An aspartate in a loop near the end of the target chain offers a negative charge at a site that also displays a histidine and a tyrosine. The target is the 32 kDa subunit of replication protein A from placental mammals, and the binder is a nanobody. All structures and effects on binding described here come from computation rather than experiment.

Target sequence: GPGSANGLTVAQNQVLNLIKACPRPEGLNFQDLKNQLKHMSVSSIKQAVDFLSNEGHIYSTVDDDHFKSTDAE

Starting nanobody: QVQLVESGGGSVQPGESLRLSCQASGRIDKIVIMAWYRQAPGKQRELVARILLGGYISYGDSAWGRFTISRDNTRNTVYLQMTSLNVEDTAVYYCNGKILYRDGGPRVENYWGRGTQVTVSS

In silico complex, binder last:
């Protein structure tokens, strides 16, 4: 499909991949996403996170600004 | 406690179809992933298909184009429609569920059913 082979947009995949790659037990925080995705607006990052959470790809951990993948090994 | 119970397995001839079902029961918060795996004798367990809460689907190599996964979130049930079955599809098919809980801190717990046998033979 458009943007990605797995049915997610490029932006959604970029966010998801960063979250999956984080080794920390609390997961990746929103500030890390902003720092690493400087080409995306804060609003676009937030929309991607909300979508990924609602669809079941990620979940919030220690607070609303830390995320882990649901499909972690 | 959570139980996953598979049904719909059986013996069929090559080219025929089967529909597997798996229902989750017990203390169910939010099932974020439901999946089907299979294990043939002497082989390792392999992913057949996976569906996320929002409907995102991924298929294992052996299932692509022949099998369809779907889920009914109101019944906590996942289905596997299998078509064009062949002898290499003979295996025990296992239901898998990943459930997000938030009591005691957010975590994802992994559950497996006992499996249902599918046998394809002429």
């Amino acid at each position: 499909g458009p943007g990605s082979a797995n049915g997610l947009t490029v932006a959604q995949n970029q966010v998801l991949n960063l979250i999956k790659a984080c080794p920390r037990p609390e997961g990746l925080n929103f500030q890390d996403l902003k720092n690493q995705l400087k080409h995306m607006s804060v609003s676009s990052i937030k929309q991607a996170v909300d979508f990924l959470s609602n669809e079941g790809h990620i979940y919030s951990t220690v607070d609303d600004d830390h995320f882990k993948s649901t499909d972690a090994e | 406690q959570v139980q996953l119970v598979e049904s719909g397995g059986g013996s069929v001839q090559p080219g025929e179809s089967l529909r597997l079902s798996c229902q989750a029961s017990g203390r169910i918060d939010k099932i974020v992933i439901m999946a089907w795996y299979r294990q043939a004798p002497g082989k390792q367990r392999e992913l057949v298909a996976r569906i996320l809460l929002g409907g995102y689907i991924s298929y294992g190599d052996s299932a692509w184009g022949r099998f369809t996964i779907s889920r009914d979130n109101t019944r906590n049930t996942v289905y596997l429609q299998m078509t064009s079955l062949n002898v290499e599809d003979t295996a025990v098919y296992y239901c898998n569920g990943k459930i997000l809980y938030r009591d005691g801190g957010p975590r994802v717990e992994n559950y497996w059913g006992r499996g249902t046998q599918v046998t394809v033979s002429s």

Numbering is sequential along each chain and follows no antibody scheme. In the starting model, Val32 and Ile33 of CDR1 rest against target Thr70, with Ile33 also reaching that aspartate, Asp71. CDR2 meets target Asn6, Glu55, His57 and Asp71, while CDR3 gathers around target Tyr59. Each round compares a mutant with the parent, the best design so far.

Round 1 makes p.Arg50Lys in CDR2, which is predicted to improve binding. Both arginine and lysine form a salt bridge with target Asp71. Lysine's smaller charged group may fit more comfortably, though the contacts alone do not explain the gain. This mutant becomes the parent.

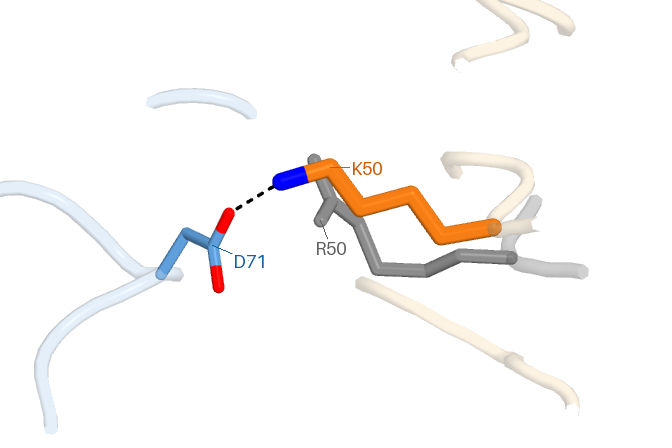
The p.Arg50Lys mutation beside target Asp71, with the old side chain gray, the new one orange and the target blue. Throughout, dashed lines are the polar contacts of just the one model drawn; the text follows the consensus of the predictions, so the two can differ.

In round 2, p.Leu53Glu in CDR2 ranks far worse. Leucine only grazes target Asn54 and Glu55, whereas glutamate settles against target Gly56, which binder Val32 no longer touches. Binder Tyr56 gains a hydrogen bond to the target's Asn6 backbone, but placing a negative charge near target Glu55 may cost more.

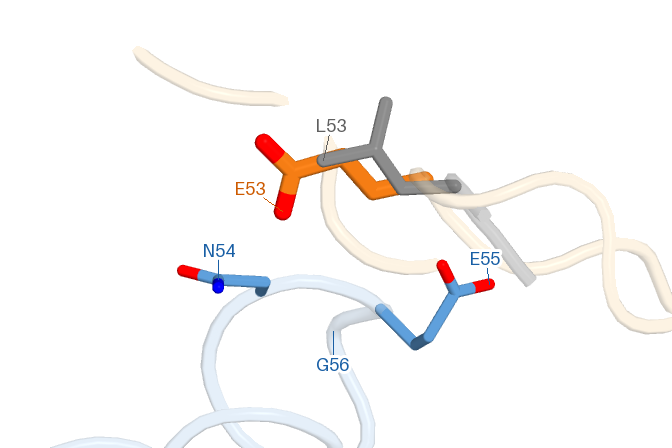
The p.Leu53Glu mutation with target Asn54, Glu55 and Gly56.

Round 3 tries p.Ile33Ala in CDR1, and the predicted effect is strongly negative. Alanine gives up isoleucine's packing against target Thr70 and Asp71, and binder Tyr56 and Lys98 lose touch with target Leu8 and Asp71, respectively. New hydrogen bonds from CDR2 to the target backbone apparently cannot make up for the missing bulk.

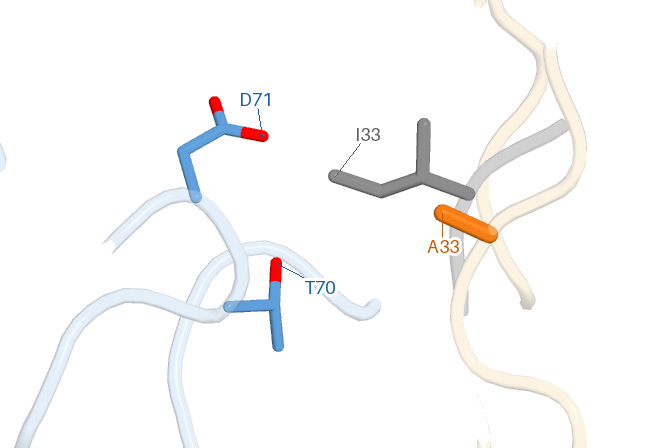
The p.Ile33Ala mutation with target Thr70 and Asp71.

Round 4, p.Ile33Thr, is expected to hurt greatly. Threonine is branched like isoleucine but shorter and polar, and it merely brushes target Thr70. Binder Lys98 trades its packing against target Asp71 for a salt bridge with target Glu73, which seems poor compensation.

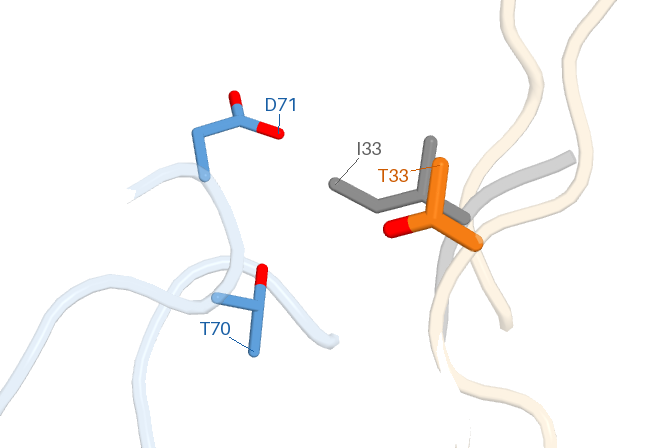
Target Thr70 and Asp71 around p.Ile33Thr.

With p.Leu53Thr, round 5 ranks worse than the parent. The backbone at this position gains a hydrogen bond to that of target Glu55, while binder Val32 comes away from target Gly56. Despite its light contact, leucine may help shape the binder's loops in a way that polar replacements do not.

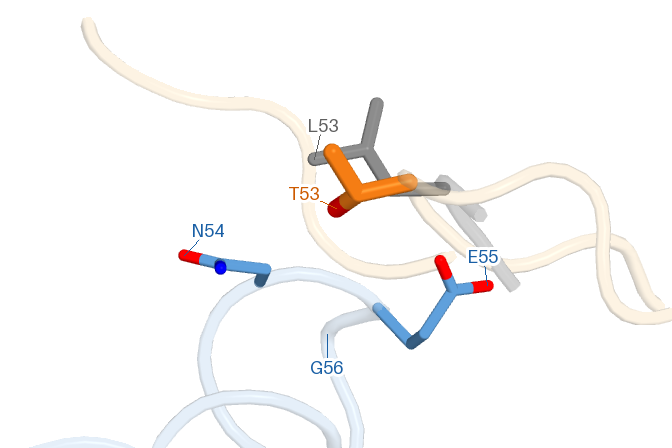
The p.Leu53Thr mutation near target Asn54, Glu55 and Gly56.

Round 6 introduces p.Lys98Tyr in CDR3 and is predicted to impair binding severely. The parent's lysine lies against target Asp71, where a flexible, positive side chain plausibly suits better than a bulky ring. The mutant cannot be placed reliably on the target, so its contacts are unknown.

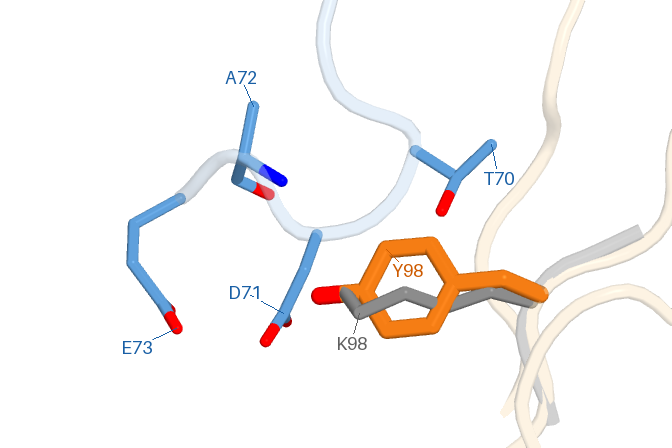
The p.Lys98Tyr mutant laid onto the parent's pose, with target Thr70, Asp71, Ala72 and Glu73.

For p.Val108Leu in CDR3, round 7, the predicted effect is about neutral. Either side chain covers target Tyr59 and Thr70, suggesting room for a larger hydrophobic residue. Binder Lys98 and Arg102 gain hydrogen bonds to the target, but Lys98 leaves target Asp71. The parent keeps valine.

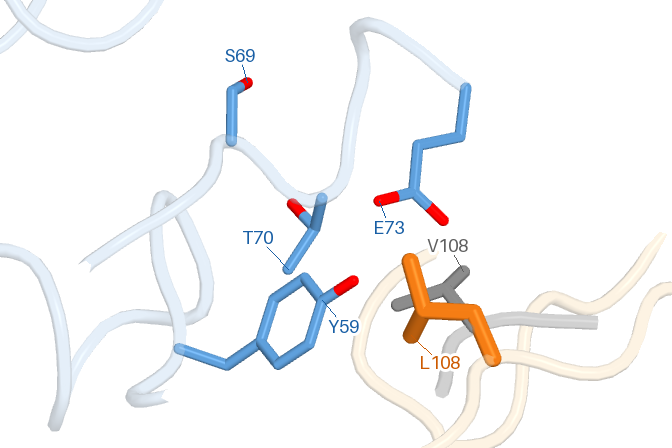
The p.Val108Leu mutation among target Tyr59, Ser69, Thr70 and Glu73.

Round 8 brings p.Gly55Asp to CDR2, and it ranks far worse. Glycine skims target Ala5 and Glu55, and aspartate retains only the faint contact with Glu55. Repulsion between the acids is one possible cause, and loss of glycine's backbone freedom is another.

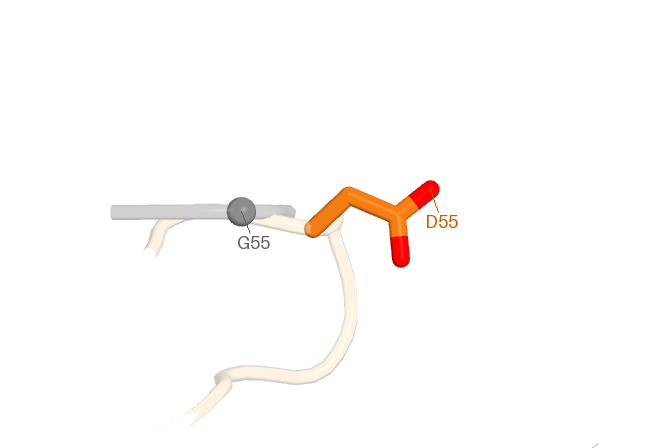
The p.Gly55Asp mutation, with no target residue close enough to draw.

At the same position, p.Gly55Leu in round 9 is expected to hurt. Leucine finds no lasting contact with the target, and binder Val32 loses target Gly56, as it does with aspartate. Since an uncharged residue also ranks lower, the loop's shape may depend on glycine.

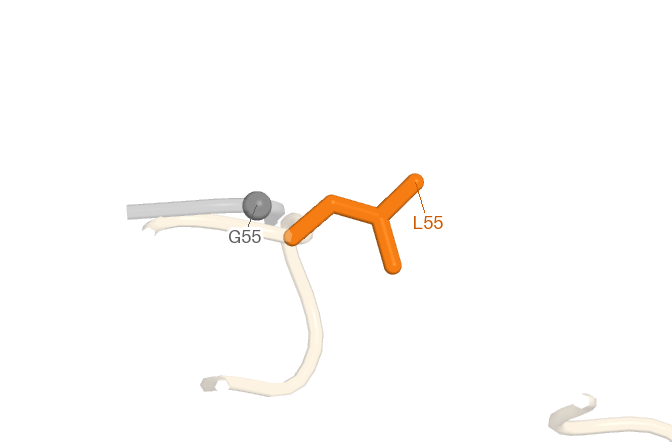
The p.Gly55Leu mutation, with no target residue in drawing range.

In round 10, p.Val32Leu in CDR1 has a large negative predicted effect. Valine touches both target Gly56 and Thr70, but leucine keeps only Thr70, and binder Val108 and Lys98 lose their packing against target Thr70 and Asp71. Although contacts form elsewhere, the longer side chain probably disturbs a snug fit.

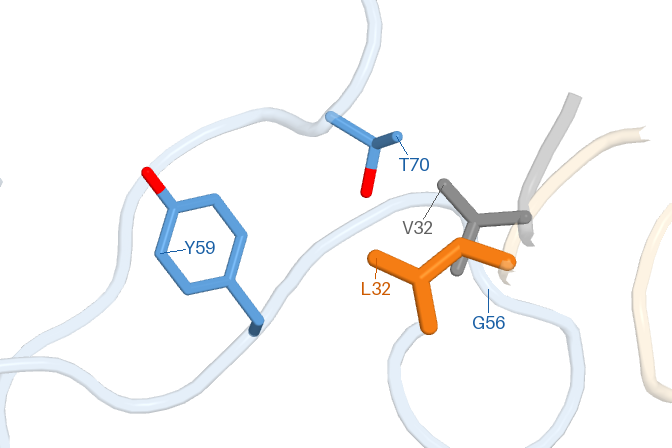
The p.Val32Leu mutation with target Gly56, Tyr59 and Thr70.

Round 11 tests p.Ile33Val, which is predicted to impair binding sharply. Valine is just a carbon shorter, yet packing against target Thr70 and Asp71 gives way to glancing contact with target Gly56 and Thr70. Added CDR2 contacts do not rescue it. Together with alanine and threonine, this suggests that the position needs isoleucine's full reach.

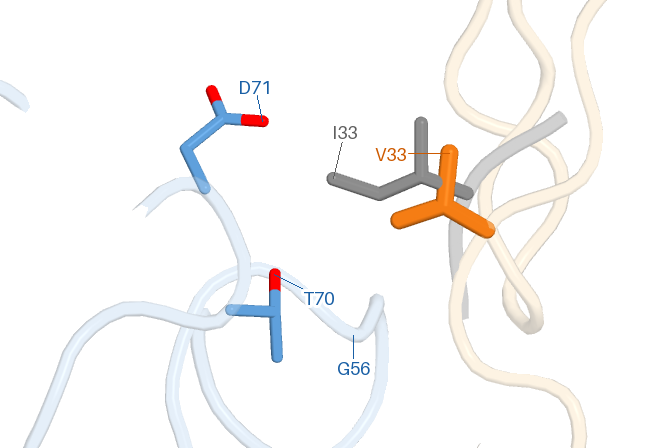
Target Gly56, Thr70 and Asp71 around p.Ile33Val.

The CDR3 mutation p.Arg102Leu ranks worse in round 12. Arginine lightly touches target Tyr59 and Ser60, while leucine makes no persistent contact. A long polar side chain may be better suited to this edge of the interface.

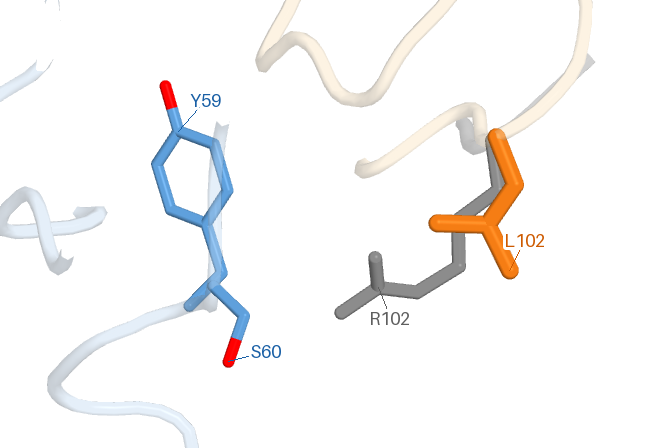
The p.Arg102Leu mutation near target Tyr59 and Ser60.

Round 13 makes p.Leu52Phe in CDR2 and is predicted to improve binding greatly. Leucine rests on target His57, and phenylalanine keeps that contact while extending to target Asp71. The broad, flat ring probably fills space between these separate target loops. The new parent carries both Lys50 and Phe52.

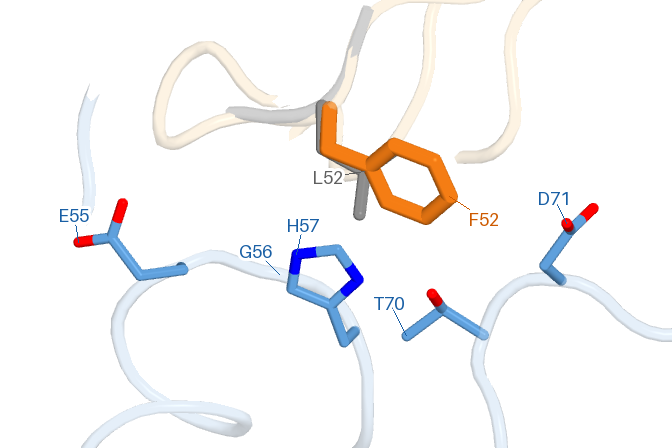
The p.Leu52Phe mutation amid target Glu55, Gly56, His57, Thr70 and Asp71.

Against this parent, p.Leu53Asn in round 14 ranks far worse. Asparagine replaces leucine's loose contacts along target Asn54, Glu55 and Gly56 with a hydrogen bond to the target's Asn54 backbone. A polar group must shed water to make such a bond, so it may gain little while giving up leucine's hydrophobic bulk.

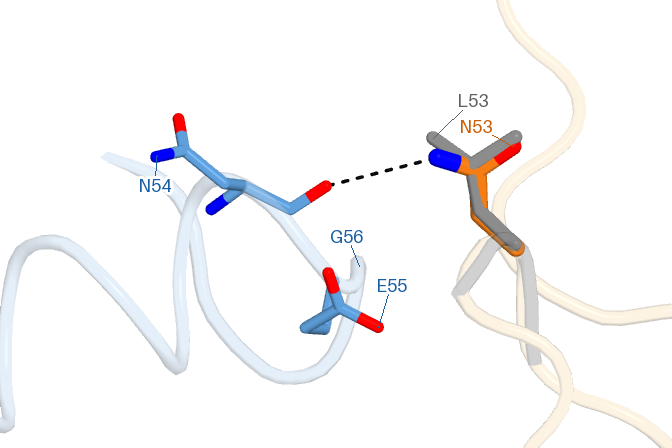
The p.Leu53Asn mutation beside target Asn54, Glu55 and Gly56.

Round 15 tries p.Gly55Met, and the predicted effect is negative. Neither residue holds a stable contact with the target, but binder Lys98 loses its hydrogen bond to the backbone of target Ala72. This again points to an indirect effect through loop shape.

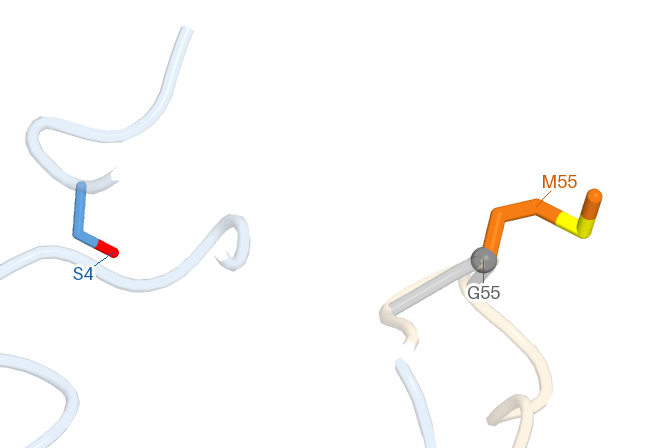
The p.Gly55Met mutation with target Ser4.

In round 16, p.Leu100Gln in CDR3 is expected to hurt. Both side chains lie against target Tyr59, so the contact survives with different chemistry. A polar amide is presumably a poorer partner for the aromatic ring than leucine's hydrocarbon.

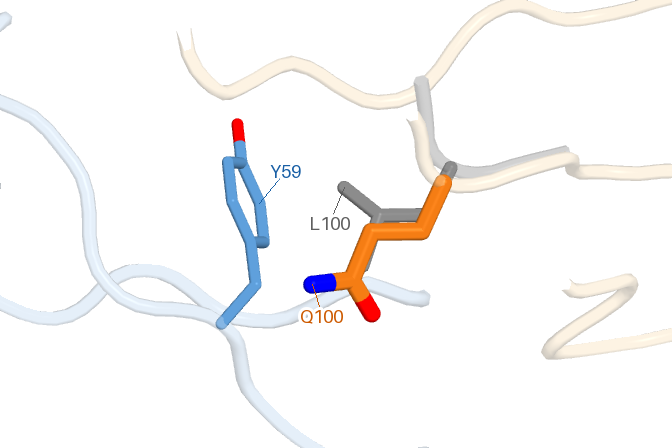
The p.Leu100Gln mutation against target Tyr59.

Round 17 places p.Gly54Asn in CDR2, and it is predicted to impair binding heavily. Glycine's backbone forms a hydrogen bond with that of target Glu55. Asparagine instead leans on Glu55 and bonds to the backbone of the target's own Asn54, suggesting that a side chain here disrupts the close pairing of the main chains.

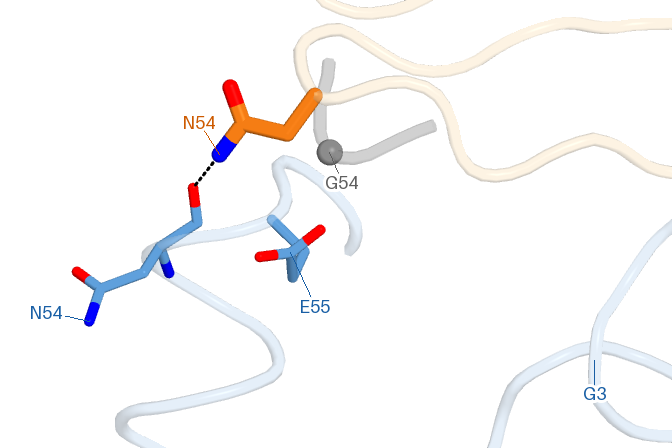
The binder's p.Gly54Asn mutation with target Gly3, Asn54 and Glu55.

The best design overall is the parent from round 13, carrying p.Arg50Lys and p.Leu52Phe. It ranks far better than the starting nanobody, and its interface is predicted with confidence.

Final nanobody: QVQLVESGGGSVQPGESLRLSCQASGRIDKIVIMAWYRQAPGKQRELVAKIFLGGYISYGDSAWGRFTISRDNTRNTVYLQMTSLNVEDTAVYYCNGKILYRDGGPRVENYWGRGTQVTVSS

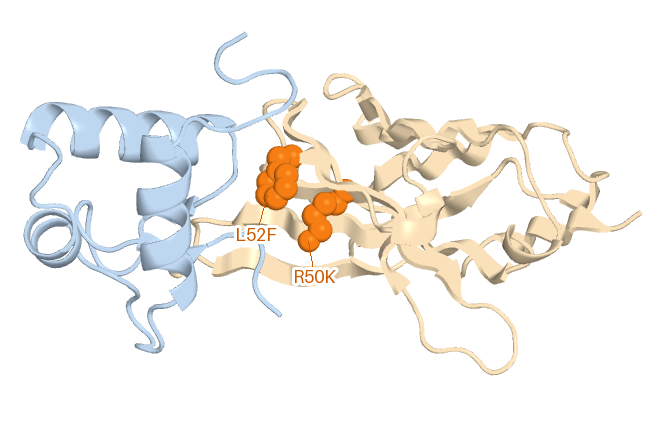
The whole final complex, with the target pale blue, the binder pale orange and the changed side chains, Lys50 and Phe52, as orange spheres.

The predictions favor a binder that surrounds target Asp71 with positive charge and close packing. Binder Lys50 supplies the salt bridge, Lys98 lies alongside and bonds to the backbone of target Ala72, and an aromatic Phe52 spans target His57 and Asp71. Beside target Thr70, size appears critical, with valine preferred at binder position 32 and isoleucine at 33.

Target Tyr59 is best served in these models by hydrophobic partners: binder Leu100, Pro106 and either valine or leucine at 108. In CDR2, Tyr56 covers target Asn6, Gly7, Leu8 and His57, while binder Gly54 pairs with the target backbone. The predictions argue against adding side chains at binder 54 or 55, making 53 or 100 polar, shortening 33, enlarging 32, or exchanging the positive residues at 98 and 102 for hydrophobic ones. An extra hydrogen bond is not by itself a sign of better predicted binding, and even residues that scarcely meet the target can be worth keeping.